Q: What is the target, and where does the antibody Fv sit on it?

A: It is a bacterial helicase, possibly just one domain. The site is mostly strands and loops, with an acidic stretch and a short helix. All structures and outcomes here are computed predictions, untested by experiment.

Q: The target sequence is: MPKLNTFDVVIRTGARGPGAAPKWSINGFVVDFEQSKGGTGPGETFEGTANPGSFPHTLLIRGPESGAWDIEEARITYFTQGDQPYAVRLGAVTLDADADLNIWYERPQKVFDV

The starting design, numbered sequentially along each chain, is: VH: EVQLVESGGGLIQPGGSLRLSCAASGFTLSNYLMSWVRQAPGKGLEWVSVITQLSQISYADSVKGRFTISRDNSKNTLYLQMSSLRAEDTAVYYCARISFLRKSYWGQGTMVTVSS VL: DIQMTQSPFTLSASVGDRVTITCRASQSIYIYLNWYQQKPGKAPKLLIYAASKLQSGVPSRFSGSESGTDFTLTISSLQPEDFATYYCQQVLGLLFTFGQGTKVEIK

Co-folded model of the target and the binder:
């Protein structure tokens, strides 16, 4: 059962993007990225670090409050307790006020801690 | 305007096969979680299957091995291929855009009757 | 699988009554719960998402709350158009299960 201490994102925006830093969510709790650089405007790359320190059942990159966010590629690096870090690459997806992206489907659900 | 329109329902004999379609308009289907939900006459709602933006798929135990969810992004259409149909599969089948923490949208349903 | 136990199955009420419907999850689902209203021959209509957030266009007499694994839909003053069947749905993970439903009938 992995506890997620930290994850990093590197997200490349295509034609449409909100401009503002995105939010993320763990188990329904919406949070800002603690450290970030870049942006989510058209053609920009966003880099962010988050420190959930908890056991995810869902881990979401939240869609923007308005407009569209064309994600051309995302790289997520996970730092789980007791395991070596690992990374995944996600292909194109567009998010908006009604679409979030769950980035934890590749993790087995074992035990709830919250 | 988000719209979901199911089609392909009808009367079929046990053991038969049927493919349901759900035409989506007002949004790009591949950007959302898409689900099939069914309701037998006089009964409650039963979730059937989901496909995610990353093409991850899950099925209810009652339909595993018999039903296949898929989508054709060029036609903006969701499918449910049903095989080895049983009387217990008789239901109205709904196509739905259901999110974890966001709004949901439903079609009007298509009736599947499995009877001799 | 996460099981949702909904109660009551049937509820008789008069216009103006306060109505409370409960769903209990077999394990923690945090706030991953929707409430739906369904009238005969119609698709379900979303009322509440994320346990307590009101869907656009839904009257403010509807509210949702949660405590641990218990979730409550409340109608503060029942109206004639509220006689319907109500379902909860958990949306944690990829296994979206529904409660059995609560039919609210005219007393």
């Amino acid at each position: 059962m992995p506890k997620l201490n930290t994850f990093d994102v590197v997200i490349r925006t295509g034609a449409r993007g909100p401009g503002a830093a995105p939010k993320w969510s763990i188990n329904g709790f919406v949070v800002d990225f603690e450290q970030s650089k870049g942006g989510t405007g058209p053609g920009e790359t966003f880099e962010g670090t988050a420190n959930p320190g908890s056991f995810p059942h869902t881990l979401l990159i939240r869609g923007p409050e308005s407009g569209a966010w064309d994600i051309e590629e995302a790289r997520i690096t996970y730092f789980t307790q007791g395991d070596q870090p690992y990374a995944v690459r996600l292909g194109a997806v567009t998010l908006d006020a009604d679409a979030d992206l769950n980035i934890w489907y590749e993790r087995p659900q074992k035990v709830f801690d919250v | 305007e988000v719209q979901l329109v199911e089609s392909g329902g009808g009367l079929i004999q046990p053991g038969g096969s049927l493919r349901l379609s759900c035409a989506a308009s007002g949004f790009t289907l591949s950007n959302y979680l898409m689900s099939w939900v069914r309701q037998a006459p006089g009964k409650g709602l039963e979730w059937v299957s989901v496909i995610t933006q990353l093409s991850q798929i899950s099925y209810a135990d009652s339909v595993k091995g018999r039903f296949t969810i898929s989508r054709d992004n060029s036609k903006n259409t969701l499918y449910l291929q049903m095989s080895s149909l049983r009387a217990e599969d008789t239901a109205v089948y709904y196509c739905a855009r259901i999110s974890f923490l966001r709004k949901s949208y439903w079609g009007q349903g298509t009736m599947v009757t499995v009877s001799s | 699988d996460i099981q949702m136990t909904q109660s009551p199955f049937t509820l008789s009420a008069s216009v103006g009554d306060r109505v409370t419907i409960t769903c209990r999850a077999s394990q923690s689902i945090y706030i991953y719960l929707n409430w739906y209203q369904q009238k005969p021959g119609k698709a379900p209509k979303l009322l509440i998402y994320a346990a307590s957030k009101l869907q656009s266009g839904v009257p403010s007499r509807f509210s949702g709350s949660e405590s641990g694994t218990d979730f409550t839909l409340t109608i503060s003053s029942l109206q004639p158009e509220d006689f319907a069947t109500y379902y909860c749905q958990q949306v944690l993970g990829l296994l979206f299960t529904f409660g059995q439903g609560t039919k609210v009938e005219i007393k």

Each trial modifies the working design, initially this one. Heavy Leu54 rests against target Leu90 and Leu101. What happens to predicted binding with L54Y?

A: It likely drops sharply, and no reliable pose emerges. A large, polar-tipped ring may fit this hydrophobic patch poorly. Leucine stays.

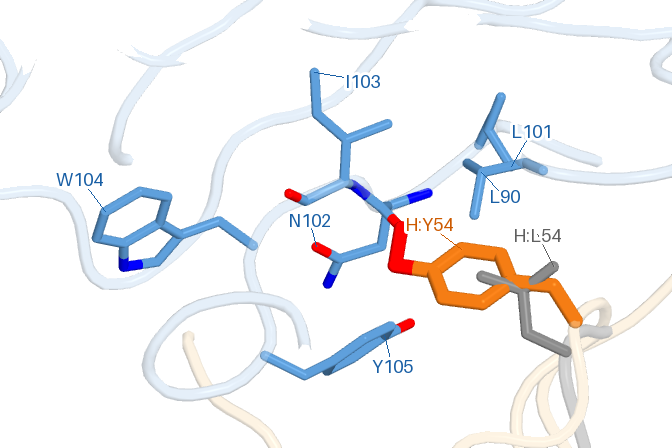
Heavy L54Y near target Leu90 and Leu101, with the old side chain gray, the new one orange and target residues blue. Each close-up shows one of several predicted models, with close polar atoms joined by dashes; a bond that most other predictions lack is treated as absent in the text.

Q: Heavy Arg97 forms a salt bridge with target Asp98. Is R97E enhancing, neutral or detrimental?

A: Strongly detrimental, by prediction, with no dependable placement. Reversing the charge probably turns attraction into repulsion, so arginine stays.

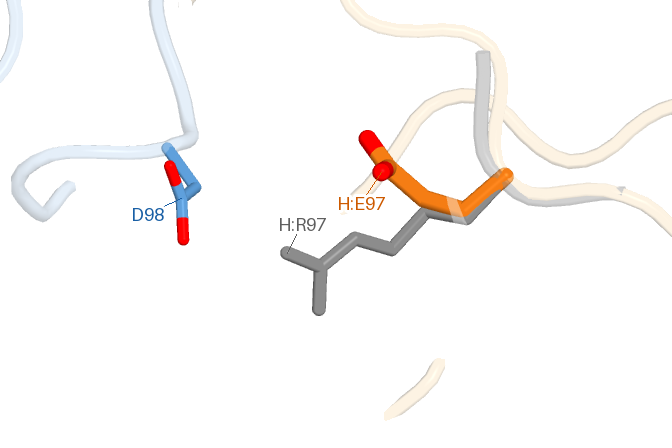
Heavy R97E, overlaid on the earlier pose, beside target Asp98.

Q: Heavy Tyr32 hydrogen-bonds to target Asp96 and contacts Asp98 and Ala99. Any binding penalty from Y32I?

A: Yes, a large predicted one, and the pose becomes uncertain. Isoleucine lacks both the hydroxyl and the flat ring, and either may matter. It is dropped.

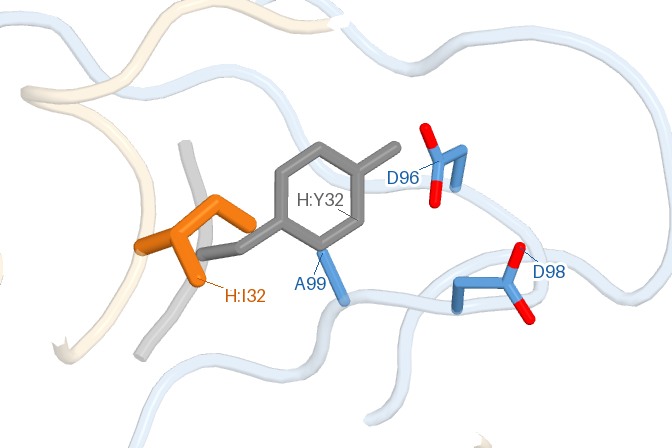
Heavy Y32I with target Asp96, Asp98 and Ala99.

Q: Light Tyr32 touches target Asn27, Gly28 and Thr58, hydrogen-bonding to Thr58 and the Gly28 backbone. Is the Y32F variant worse at binding?

A: No, it is predicted to be better and becomes the working design. Phenylalanine keeps the packing without either hydrogen bond. Perhaps those bonds do not repay the cost of stripping water from the hydroxyl.

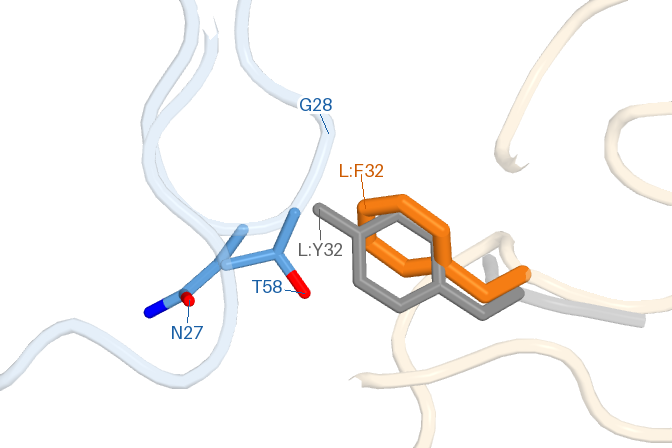
Light Y32F with target Asn27, Gly28 and Thr58.

Q: Heavy Asn31 lies against target Thr94 and hydrogen-bonds to its backbone. Does N31L bring stronger binding?

A: No, predicted binding weakens greatly, so asparagine stays. Leucine touches target Val93 and Thr94 but cannot make the bond, and heavy Gln53 loses contact with target Leu101. An exposed strand backbone probably needs a polar partner.

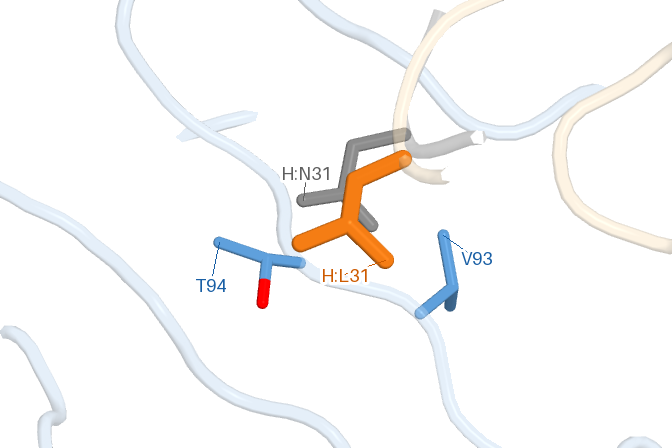
Heavy N31L with target Val93 and Thr94.

Q: Light Tyr30 contacts target Asn27 and His57, with a hydrogen bond to Asn27. Does Y30S make the binder stick better?

A: No, modelled binding is much worse. Serine bonds to the Asn27 backbone but gives up the packing. Heavy Tyr32 also loses packing against target Asp96, and heavy Arg102 its bond to target Gly63. The ring may steady the whole interface, and it stays.

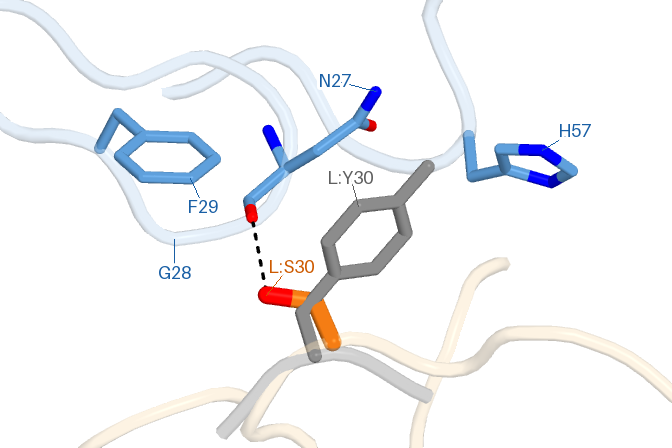
Light Y30S with target Asn27 and His57.

Q: Light Ile31 touches target Gly28, and light Phe32 touches Asn27, Gly28 and Thr58. What happens to binding with I31L and F32Y together?

A: It likely goes down, and neither is kept. Leu31 has no lasting target contact, while Tyr32 regains both hydrogen bonds. Tyrosine has already fared worse here, so the leucine's share is unclear.

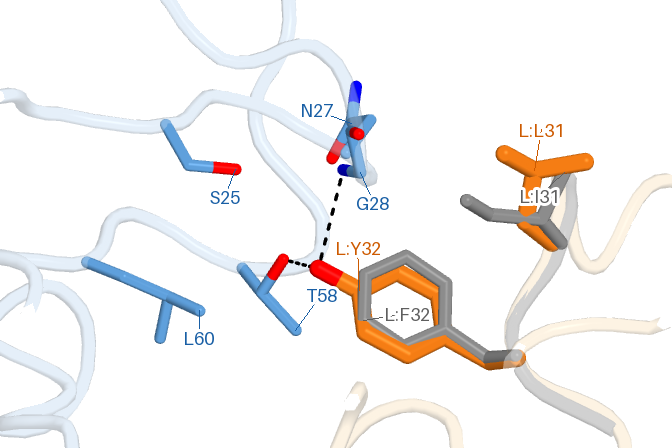
Light I31L and F32Y with target Asn27, Gly28 and Thr58.

Q: Heavy Arg102 forms a salt bridge with target Asp100, bonds to the Gly63 and Ala97 backbones, and touches Ala97 and Asp98, though near the like-charged Arg62. How would you classify R102Y?

A: As highly detrimental in the predictions, with no trustworthy pose. Tyrosine supplies neither the charge nor the multiple hydrogen-bond donors, which apparently outweigh any repulsion. Arginine remains.

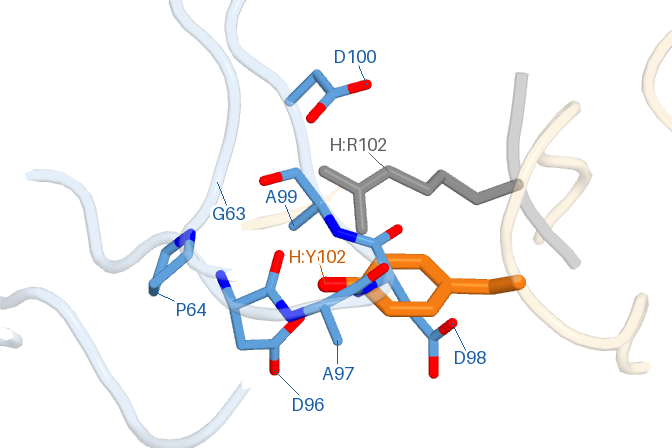
Heavy R102Y, overlaid on the earlier pose, with target Gly63, Ala97, Asp98 and Asp100.

Q: Back at heavy Leu54, against target Leu90 and Leu101, is there any penalty from L54R?

A: Yes, a predicted penalty, so leucine stays. Arginine touches target Leu90, Gly91 and Glu106, forming a salt bridge with the last, and the light Gly93 backbone bonds to target Tyr105. But both it and heavy Gln53 lose target Leu101. As with tyrosine, a compact hydrophobic group seems to fit better.

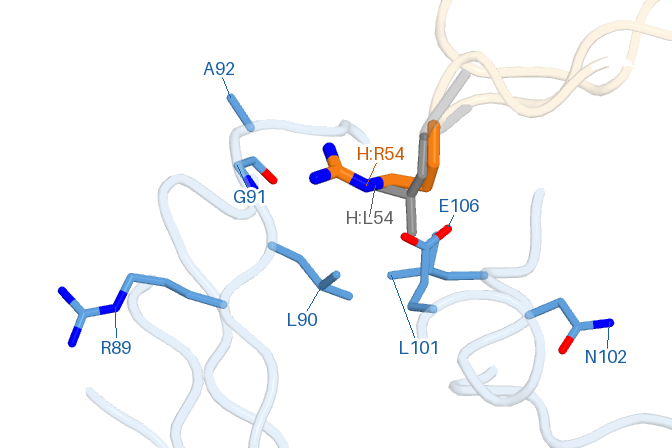
Heavy L54R with target Leu90, Gly91, Leu101 and Glu106.

Q: Heavy Arg97 pairs with target Asp98, and light Leu92 touches target His57. Is a variant with heavy R97K and light L92F worse at binding?

A: Yes, far worse by prediction, and both are discarded. Lys97 only grazes Asp98, Phe92 still meets His57, and heavy Gln53 loses target Leu101. The missing salt bridge is a plausible cause, but neither mutation is tried alone.

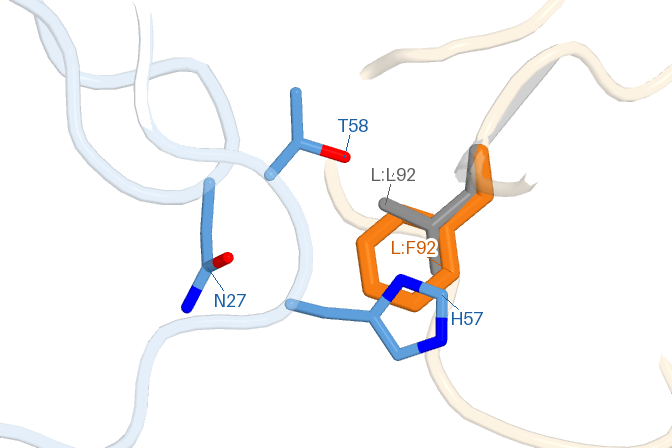
Light L92F with target Asn27, His57 and Thr58.

Q: Heavy Lys103 makes only glancing contact with target Asp98. Does K103R bring stronger binding?

A: Yes, stronger binding is predicted, and it joins the working design. Arg103 lies against Asp98, forms a salt bridge with it and adds a hydrogen bond from its own backbone. Arginine's longer reach and broad charged tip probably engage this carboxylate better.

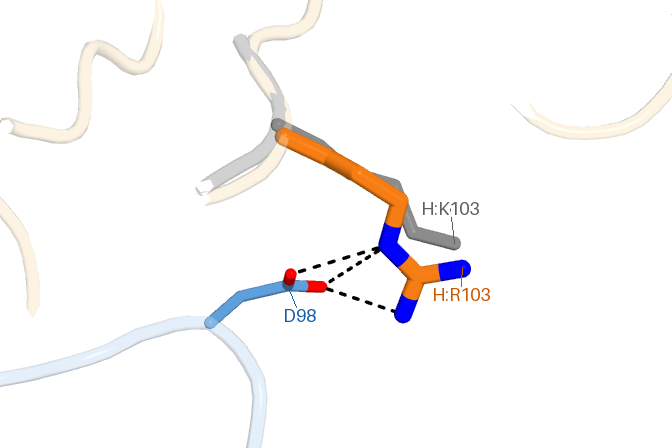
Heavy K103R beside target Asp98.

Q: Heavy Tyr32 bonds to target Asp96 and touches Asp98 and Ala99; light Tyr30 touches and bonds to target Asn27 and His57. Do heavy Y32K and light Y30Q together help the binder stick?

A: No, predicted binding is much worse, with no convincing pose, so both tyrosines stay. The effects cannot be separated, though earlier replacements of each ring also fare badly.

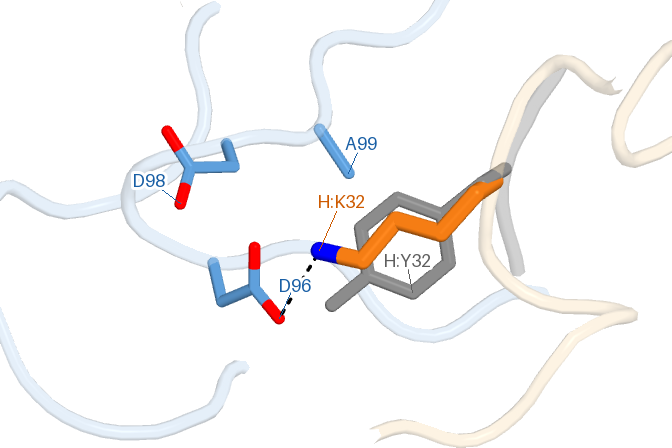
Heavy Y32K with target Asp96, Asp98 and Ala99.

Q: Heavy Arg102 now pairs with target Glu65 as well as Asp100, alongside its bonds to the Gly63 and Ala97 backbones. What happens to binding with R102N?

A: It likely falls steeply, and the pose is unresolved. Asparagine is polar but short and neutral, presumably unable to span these partners. Arginine stays.

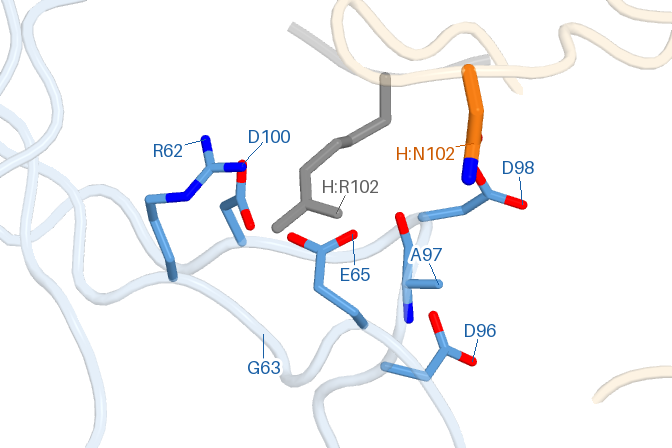
Heavy R102N, overlaid on the earlier pose, with target Gly63, Glu65, Ala97 and Asp100.

Q: Light Tyr30 engages target Asn27 and His57, and light Ile31 touches Gly28. Are Y30S and I31G together enhancing, neutral or detrimental?

A: Very detrimental, as modelled, and neither is kept. Ser30 touches only Asn27, Gly31 holds no steady contact, and heavy Arg103 loses packing against target Asp98. Y30S alone is already costly, so glycine's part is unknown.

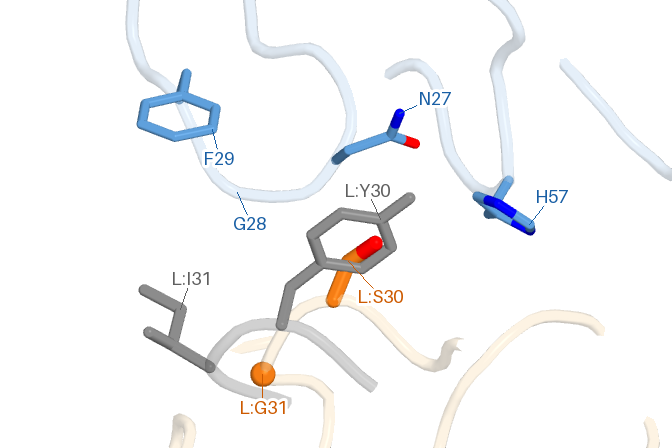
Light Y30S and I31G with target Asn27, Gly28 and His57.

Q: Heavy Gln56 hydrogen-bonds to target Glu106, and light Leu92 touches target His57. Any penalty from heavy Q56V with light L92I?

A: None; the prediction is a gain, and both enter the working design. Val56 rests against Glu106 without the bond. Ile92 keeps His57, and its backbone bonds to target Thr58. These beta-branched residues may steady their loops, but neither can be credited alone.

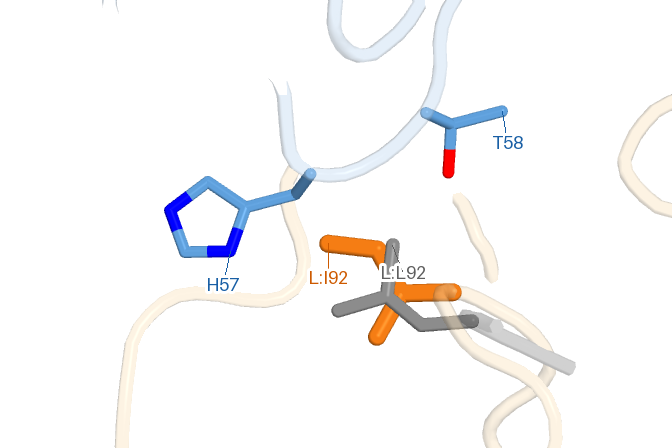
Light L92I with target His57 and Thr58.

Q: Light Ile31 sits against target Gly28. Is the I31N variant worse at binding?

A: Yes, it is predicted to be worse, so isoleucine stays. Asparagine merely brushes target Asn27 and Gly28, and heavy Leu101 loses target Leu60. Isoleucine's shape may suit the flat surface at glycine; leucine and glycine also lose that contact.

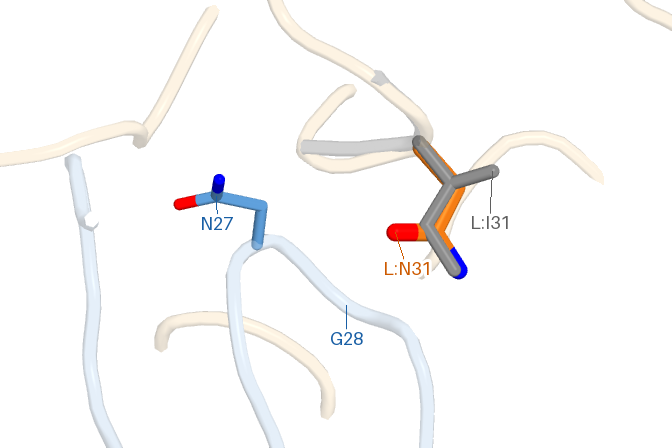
Light I31N with target Asn27 and Gly28.

Q: Which design is best overall?

A: The one carrying heavy Q56V and K103R with light Y32F and L92I. It is predicted to bind far better than the start, with a confidently modelled interface.

Its sequence is: VH: EVQLVESGGGLIQPGGSLRLSCAASGFTLSNYLMSWVRQAPGKGLEWVSVITQLSVISYADSVKGRFTISRDNSKNTLYLQMSSLRAEDTAVYYCARISFLRRSYWGQGTMVTVSS VL: DIQMTQSPFTLSASVGDRVTITCRASQSIYIFLNWYQQKPGKAPKLLIYAASKLQSGVPSRFSGSESGTDFTLTISSLQPEDFATYYCQQVIGLLFTFGQGTKVEIK

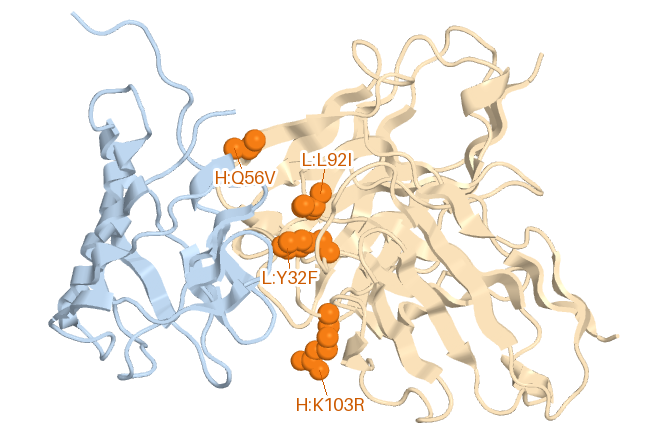
The final complex, target pale blue and binder pale orange, with side chains that differ from the start as orange spheres.

Q: What does this target want from a binder?

A: The predictions favor arginines at heavy 97, 102 and 103, facing target Asp98, Asp100 and Glu65. They also favor heavy Tyr32 at target Asp96, polar heavy Asn31 at the Thr94 backbone, and compact, hydrophobic heavy Leu54 against Leu90 and Leu101.

On the light chain, they favor Tyr30, Ile31 and Phe32 covering target Asn27, Gly28, His57 and Thr58. Heavy Val56 and light Ile92 are supported only as a pair.

They disfavor removing or reversing positive charge at the acidic stretch, replacing those aromatic rings with non-aromatic side chains, and enlarging heavy 54. An added hydrogen bond or salt bridge does not by itself guarantee better predicted binding.